How can a nanobody grip a surface where oily and aromatic side chains mingle with charged groups and exposed backbone? It has to exclude water from the former while leaving the polar groups with partners. The target here is an oxidoreductase molybdopterin-binding domain-containing protein from Pseudomonas. All structures and binding outcomes below come from computation, not measurement.

Target sequence: MSLQRHFWAMMAIVMLPALALAGGDAYPVDRPALILHLSDDQTVQLTLQDLAKLPKRSLTVQDSPNSAPIVWTGVDAEALFNSLNVQLPPFKRLRLEALNLYSALLPRSDIEKFHPIIAYSRDGQSVPVHESGPLFWIYPFDDYPELRTQIYYSRAVWQLSDIYFE

Starting nanobody: EVQLAESGGGLVEPGGSLRLSCAASGRTSSIAIMGWGRQAPGKQRELVATILNENNTGYVDSVKGRFTISRDNAKNTVYLQMNSLKPEDTAVYYCNAILARGRFTGKESWGQGTQVTVSS

Numbering runs sequentially along each chain rather than following an antibody scheme. Every substitution is in the binder, and each mutant is compared with its parent, the best design so far.

## Mutant 1

Q: What does I98L/E108Q do in CDR3?

A: Predicted binding is greatly reduced. In the parent, I98 packs against target W158, while E108 only grazes target H130. Leucine moves a branch point and glutamine removes a charge, but with no reliable pose, neither can be singled out. The starting design remains the parent.

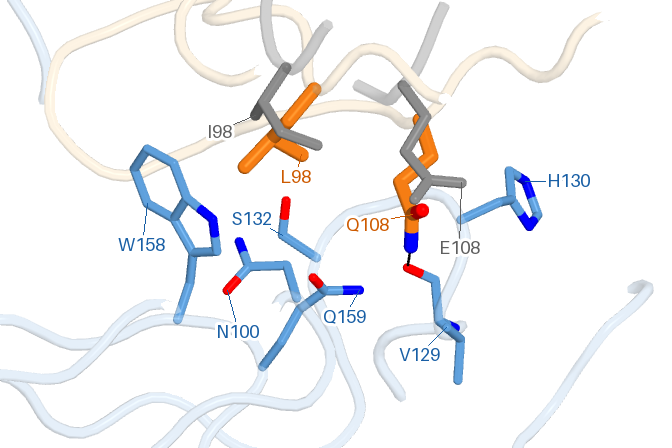
I98L/E108Q near target H130 and W158, with old side chains gray, new ones orange and target residues blue. Dashes in these pictures mark polar contacts in a single prediction; some don't hold up in repeat predictions, and the text doesn't count them.

## Mutant 2

Q: How does R103Y/F104L, also in CDR3, fare?

A: It underperforms badly in silico. Both original residues hydrogen-bond through their backbones to target D63. R103 also leans on target Y153, and F104 lies against target V61, F141 and Y153. The mutant cannot be placed confidently; losing the ring at 104 may spoil that hydrophobic fit.

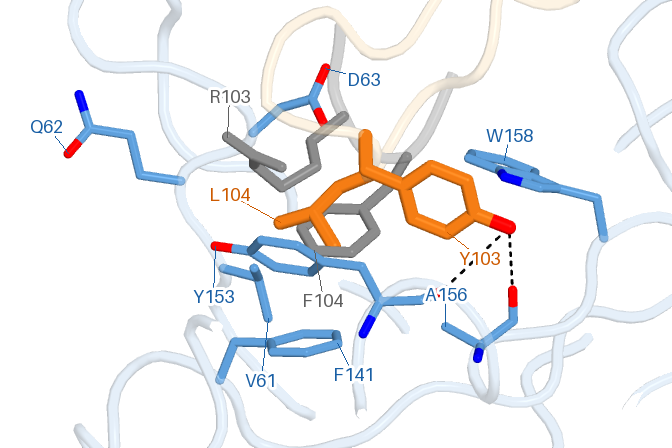
R103Y/F104L beside target V61, D63, F141 and Y153.

## Mutant 3

Q: What happens with N56T/F104H, spanning CDR2 and CDR3?

A: The modelled interaction gets much weaker, with no dependable pose. Histidine keeps a ring at 104 but is smaller and more polar, plausibly a poor match for oily neighbors. Threonine may also disturb the contact N56 makes with target Y102.

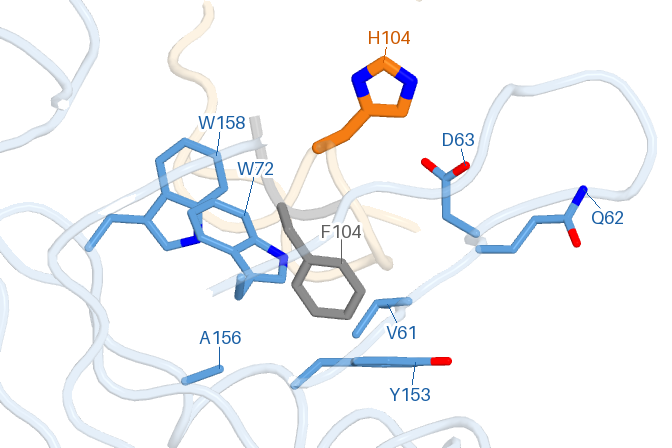
F104H near target V61, D63 and Y153.

## Mutant 4

Q: How does CDR3 respond to I98R/G102L?

A: The mutant is far less likely to bind, by the model, and its position is uncertain. Arginine brings charge where I98 offers target W158 a nonpolar surface. G102 only brushes target D63, but glycine permits backbone bends that leucine may resist.

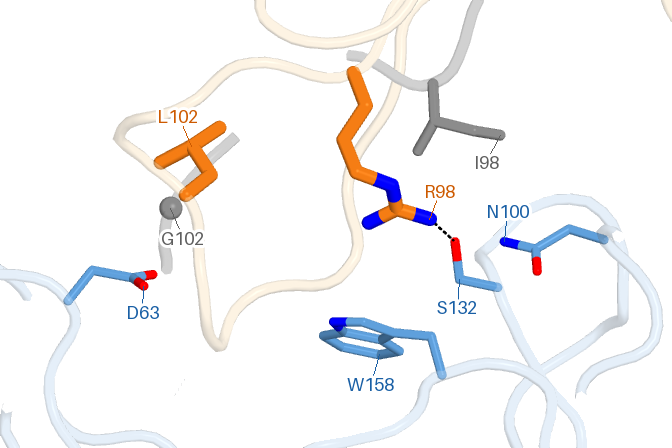
I98R/G102L near target D63 and W158.

## Mutant 5

Q: What if two CDR3 side chains shrink, as in I98V/F104S?

A: Predicted binding falls sharply. Valine offers target W158 less surface, and serine gives up the ring that meets target V61, F141 and Y153. Lost hydrophobic packing is a reasonable inference, though no trustworthy pose confirms it.

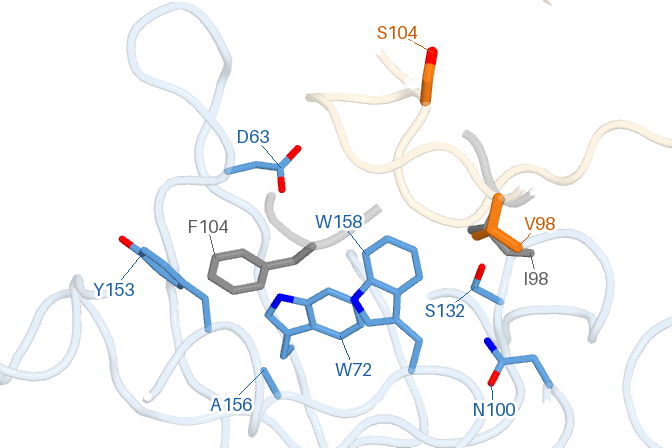
I98V/F104S laid onto the parent's pose, near target Y153 and W158.

## Mutant 6

Q: What follows when G102H/G106S replaces two CDR3 glycines?

A: The modelled interaction is much weaker. In the parent, the G106 backbone hydrogen-bonds to target S132. The mutant finds no clear placement, perhaps because histidine restricts the loop or the serine hydroxyl suits its surroundings poorly.

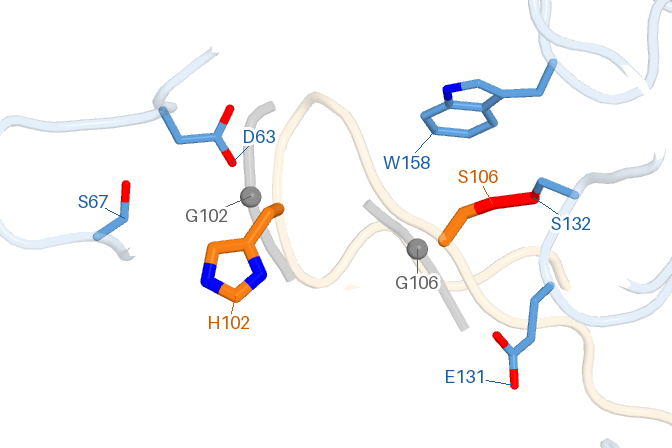
G102H/G106S near target D63, S132 and W158.

## Mutant 7

Q: And G102Y/G106E at the same positions?

A: This pair also underperforms by a wide margin in silico, leaving the pose unresolved. Tyrosine adds bulk near target D63, and glutamate puts a long, charged side chain near target S132. Either could disrupt the loop's fit.

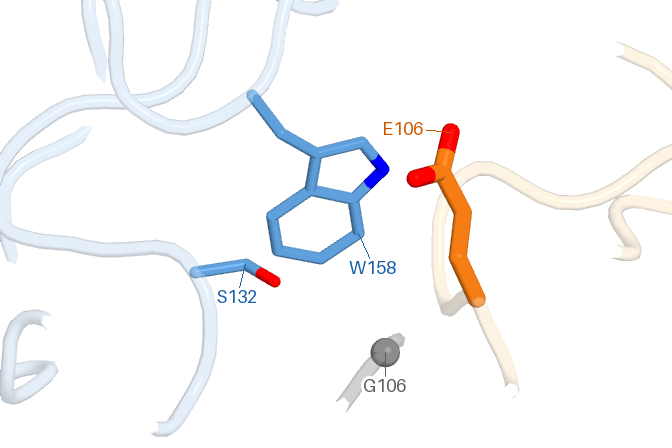
G106E beside target S132 and W158.

## Mutant 8

Q: What is the effect of N56S/R103T, in CDR2 and CDR3?

A: Binding becomes far less likely, by the model, and no convincing pose emerges. Serine shortens the side chain resting on target Y102. Threonine lacks the reach with which R103 meets target Y153, and removes positive charge near the acidic target D63. Both could matter.

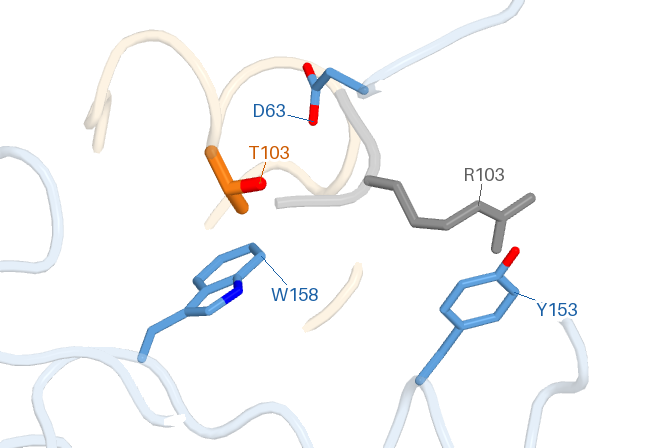
R103T laid onto the parent's pose, near target D63 and Y153.

## Mutant 9

Q: How does I33L/G106P, in CDR1 and CDR3, compare?

A: Predicted binding is reduced. Leucine reshapes the side chain that meets target Y102. Proline constrains the backbone and lacks an amide hydrogen, which could upset the bond between binder 106 and target S132. The pose is too uncertain to tell.

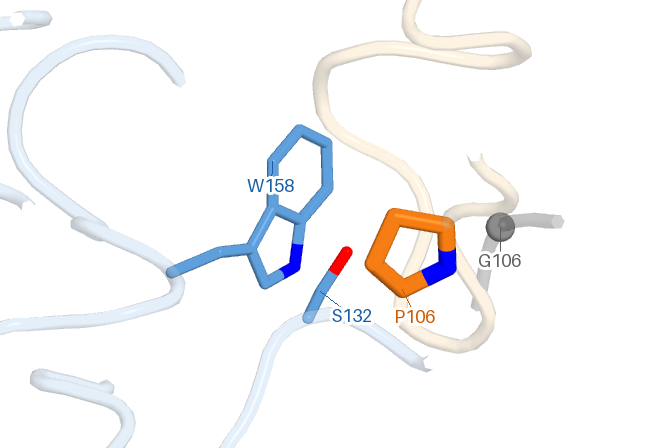
G106P beside target S132 and W158.

## Mutant 10

Q: What does R101N/F104L do in CDR3?

A: It falls far behind the parent in silico, without a credible pose. R101 has only glancing contact with target D63. F104L has now fared badly with different companions, which suggests, without proving, that leucine cannot replace this ring.

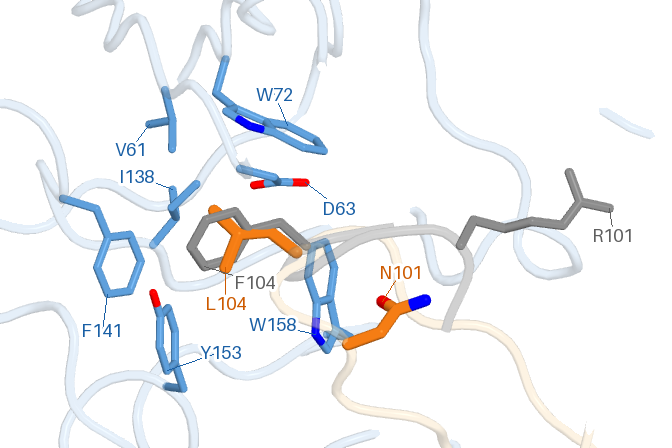
R101N/F104L near target V61, D63, F141 and Y153.

## Mutant 11

Q: What if two CDR3 side chains grow, as in I98F/A100M?

A: Predicted binding is improved. F98 keeps the contact with target W158 and adds target S132 and Q159. M100 reaches W158 too, whereas alanine had no steady partner. Binder T105 also gains packing and a backbone hydrogen bond with target D63. Fuller coverage of the tryptophan probably helps, though the substitutions are not tested separately. This mutant becomes the parent.

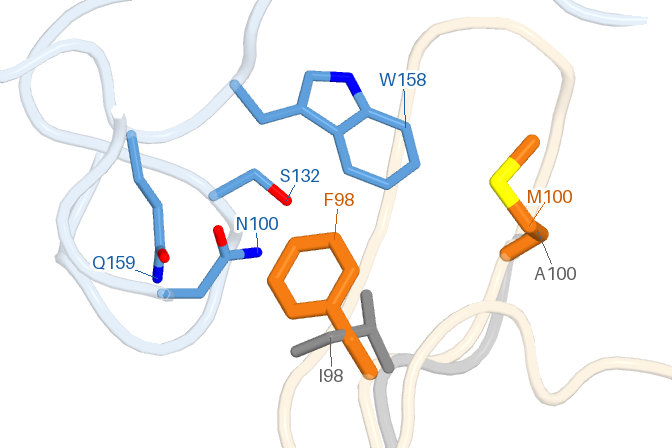
I98F/A100M around target S132, W158 and Q159.

## Mutant 12

Q: How does the new parent respond to I33T/G102R, in CDR1 and CDR3?

A: The modelled interaction weakens greatly, and the binder has no settled position. Threonine makes the contact with target Y102 smaller and more polar. Arginine might be expected to suit target D63, but every replacement of binder G102 so far accompanies a loss, hinting that the loop needs glycine there.

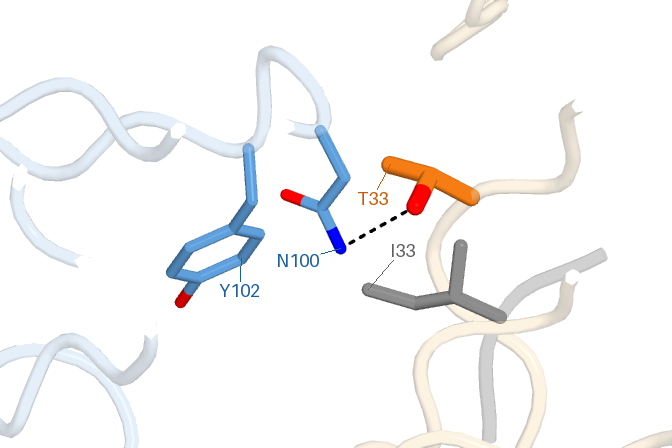
I33T near target N100 and Y102.

## Mutant 13

Q: What comes of L52Q/E108M, in CDR2 and CDR3?

A: The mutant outperforms its parent in silico. By now E108 packs on target H130 and pairs with its backbone; M108 keeps both interactions and adds target V129, a natural partner for a nonpolar chain. Binder 52 only skims target Y102 before and after, so methionine is the likelier contributor. Both substitutions carry forward.

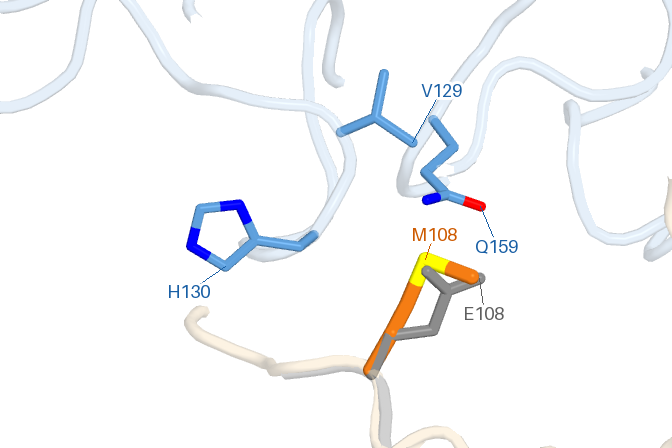
E108M beside target V129 and H130.

## Mutant 14

Q: What does F104I/T105E do in CDR3?

A: Predicted binding is greatly reduced, and the pose shifts. The parent's F104 touches target V61, Q62, D63, F136, I138, F141 and Y153; isoleucine loses V61 and Q62. E105 forms a salt bridge with target R122, but trades threonine's side-chain hydrogen bond to D63 for a nearby like charge. Binder F98 also leaves target Q159. Repulsion and poorer packing seem to outweigh the salt bridge.

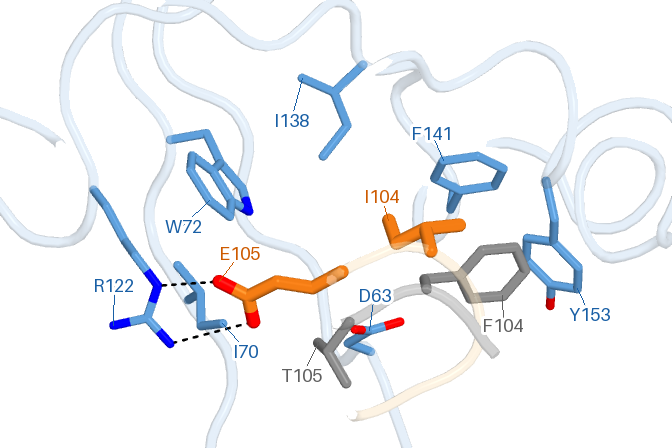
F104I/T105E near target D63, R122 and F141, with the parent laid onto the new pose.

## Mutant 15

Q: How does G58V/F104Y, in CDR2 and CDR3, fare?

A: It is much less likely to bind, by the model, and cannot be positioned reliably. Tyrosine keeps the ring, but its hydroxyl may be unwelcome among target V61, F136 and I138. Valine could also strain CDR2, where G58 just brushes target L101.

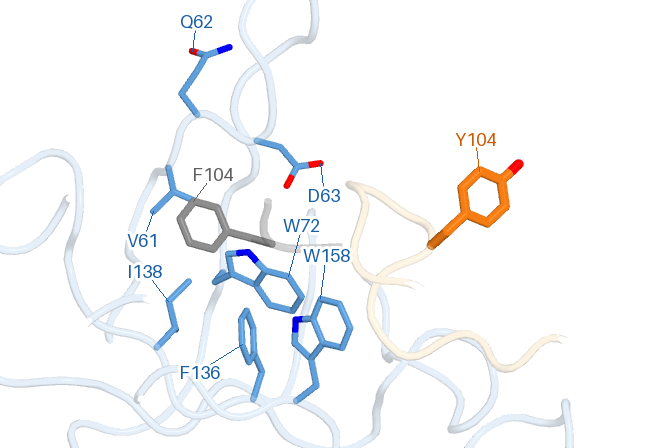
F104Y laid onto the parent's pose, among target V61, F136 and I138.

## Mutant 16

Q: What results from Y59I/R103S, in CDR2 and CDR3?

A: The modelled interaction gets far weaker. Binder 59 stays marginal to target L101. S103 hydrogen-bonds to target D63 but loses arginine's backbone bonds to it and the packing on target Y153. Binder T105 loses its bonds to D63 and F104 leaves target F136, although Q52 gains target Y102. Arginine appears to hold this stretch in place.

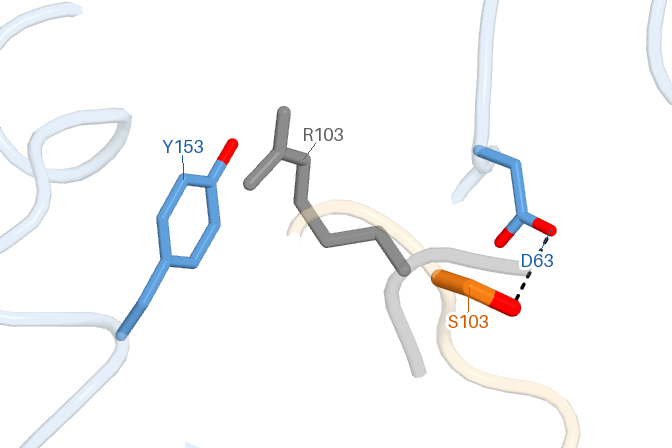
R103S beside target D63 and Y153.

## Mutant 17

Q: What is the outcome of F104V/T105H in CDR3?

A: It underperforms heavily in silico, yielding no firm pose. Valine probably fills too little of the space F104 occupies, and histidine may not reproduce the hydrogen bond from T105 to target D63.

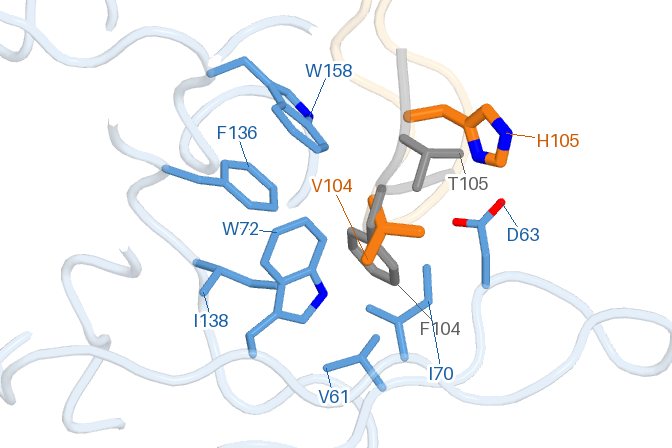
F104V/T105H near target V61, D63, F136 and I138.

## Mutant 18

Q: What does G106A/K107R do in CDR3?

A: Predicted binding is improved. A106 keeps the backbone bond to target S132 and adds packing on target W158, while binder M100 loses that contact. R107, like lysine, only grazes target H130, E131 and S132. A small methyl group may fit where serine, glutamate and proline do not, though each came with another substitution. Both changes are kept.

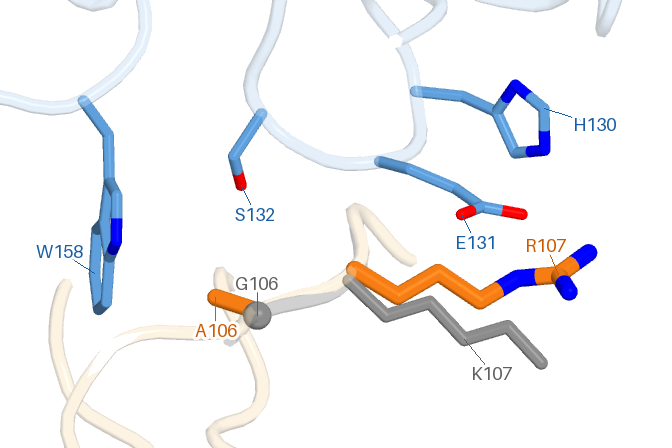
G106A/K107R near target H130, E131, S132 and W158.

## The final design

Mutant 18 is the best overall. It carries L52Q/I98F/A100M/G106A/K107R/E108M and far outperforms the start in silico, with a confidently modelled interface.

Final nanobody: EVQLAESGGGLVEPGGSLRLSCAASGRTSSIAIMGWGRQAPGKQRELVATIQNENNTGYVDSVKGRFTISRDNAKNTVYLQMNSLKPEDTAVYYCNAFLMRGRFTARMSWGQGTQVTVSS

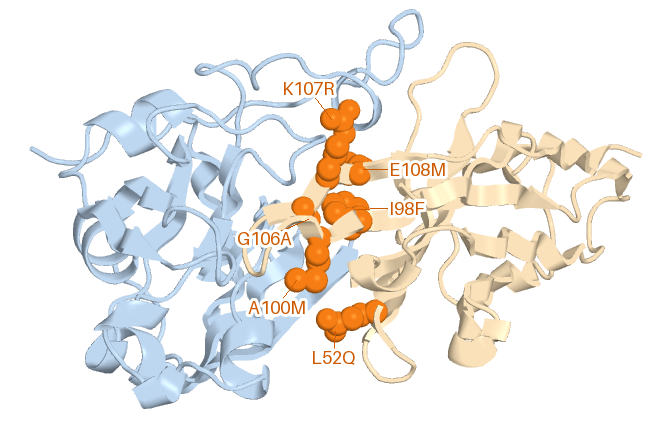
The final complex, with the target pale blue, the binder pale orange and side chains that differ from the start as orange spheres.

## What this target wants

The predictions favor a CDR3 that combines hydrophobic packing with backbone hydrogen bonds. Binder 104 suits phenylalanine, set against target V61, F136, I138, F141 and Y153. Flanking it, a long arginine at 103 and a small, polar threonine at 105 bond to target D63. The model also favors phenylalanine at 98, finally against target N100 and Q159, alanine at 106 against target W158, and methionine at 108 against target V129 and H130.

Outside CDR3, binder I33 and N56 meet target Y102, T50 bonds to the backbone of target N100, and framework residues R45, L47 and W110 pack on target L21.

The predictions argue against replacing binder G102, R103 or F104, placing an acid at 105, or putting polar groups or proline at 106. Because every mutant pairs two substitutions, these preferences for individual positions remain inferences.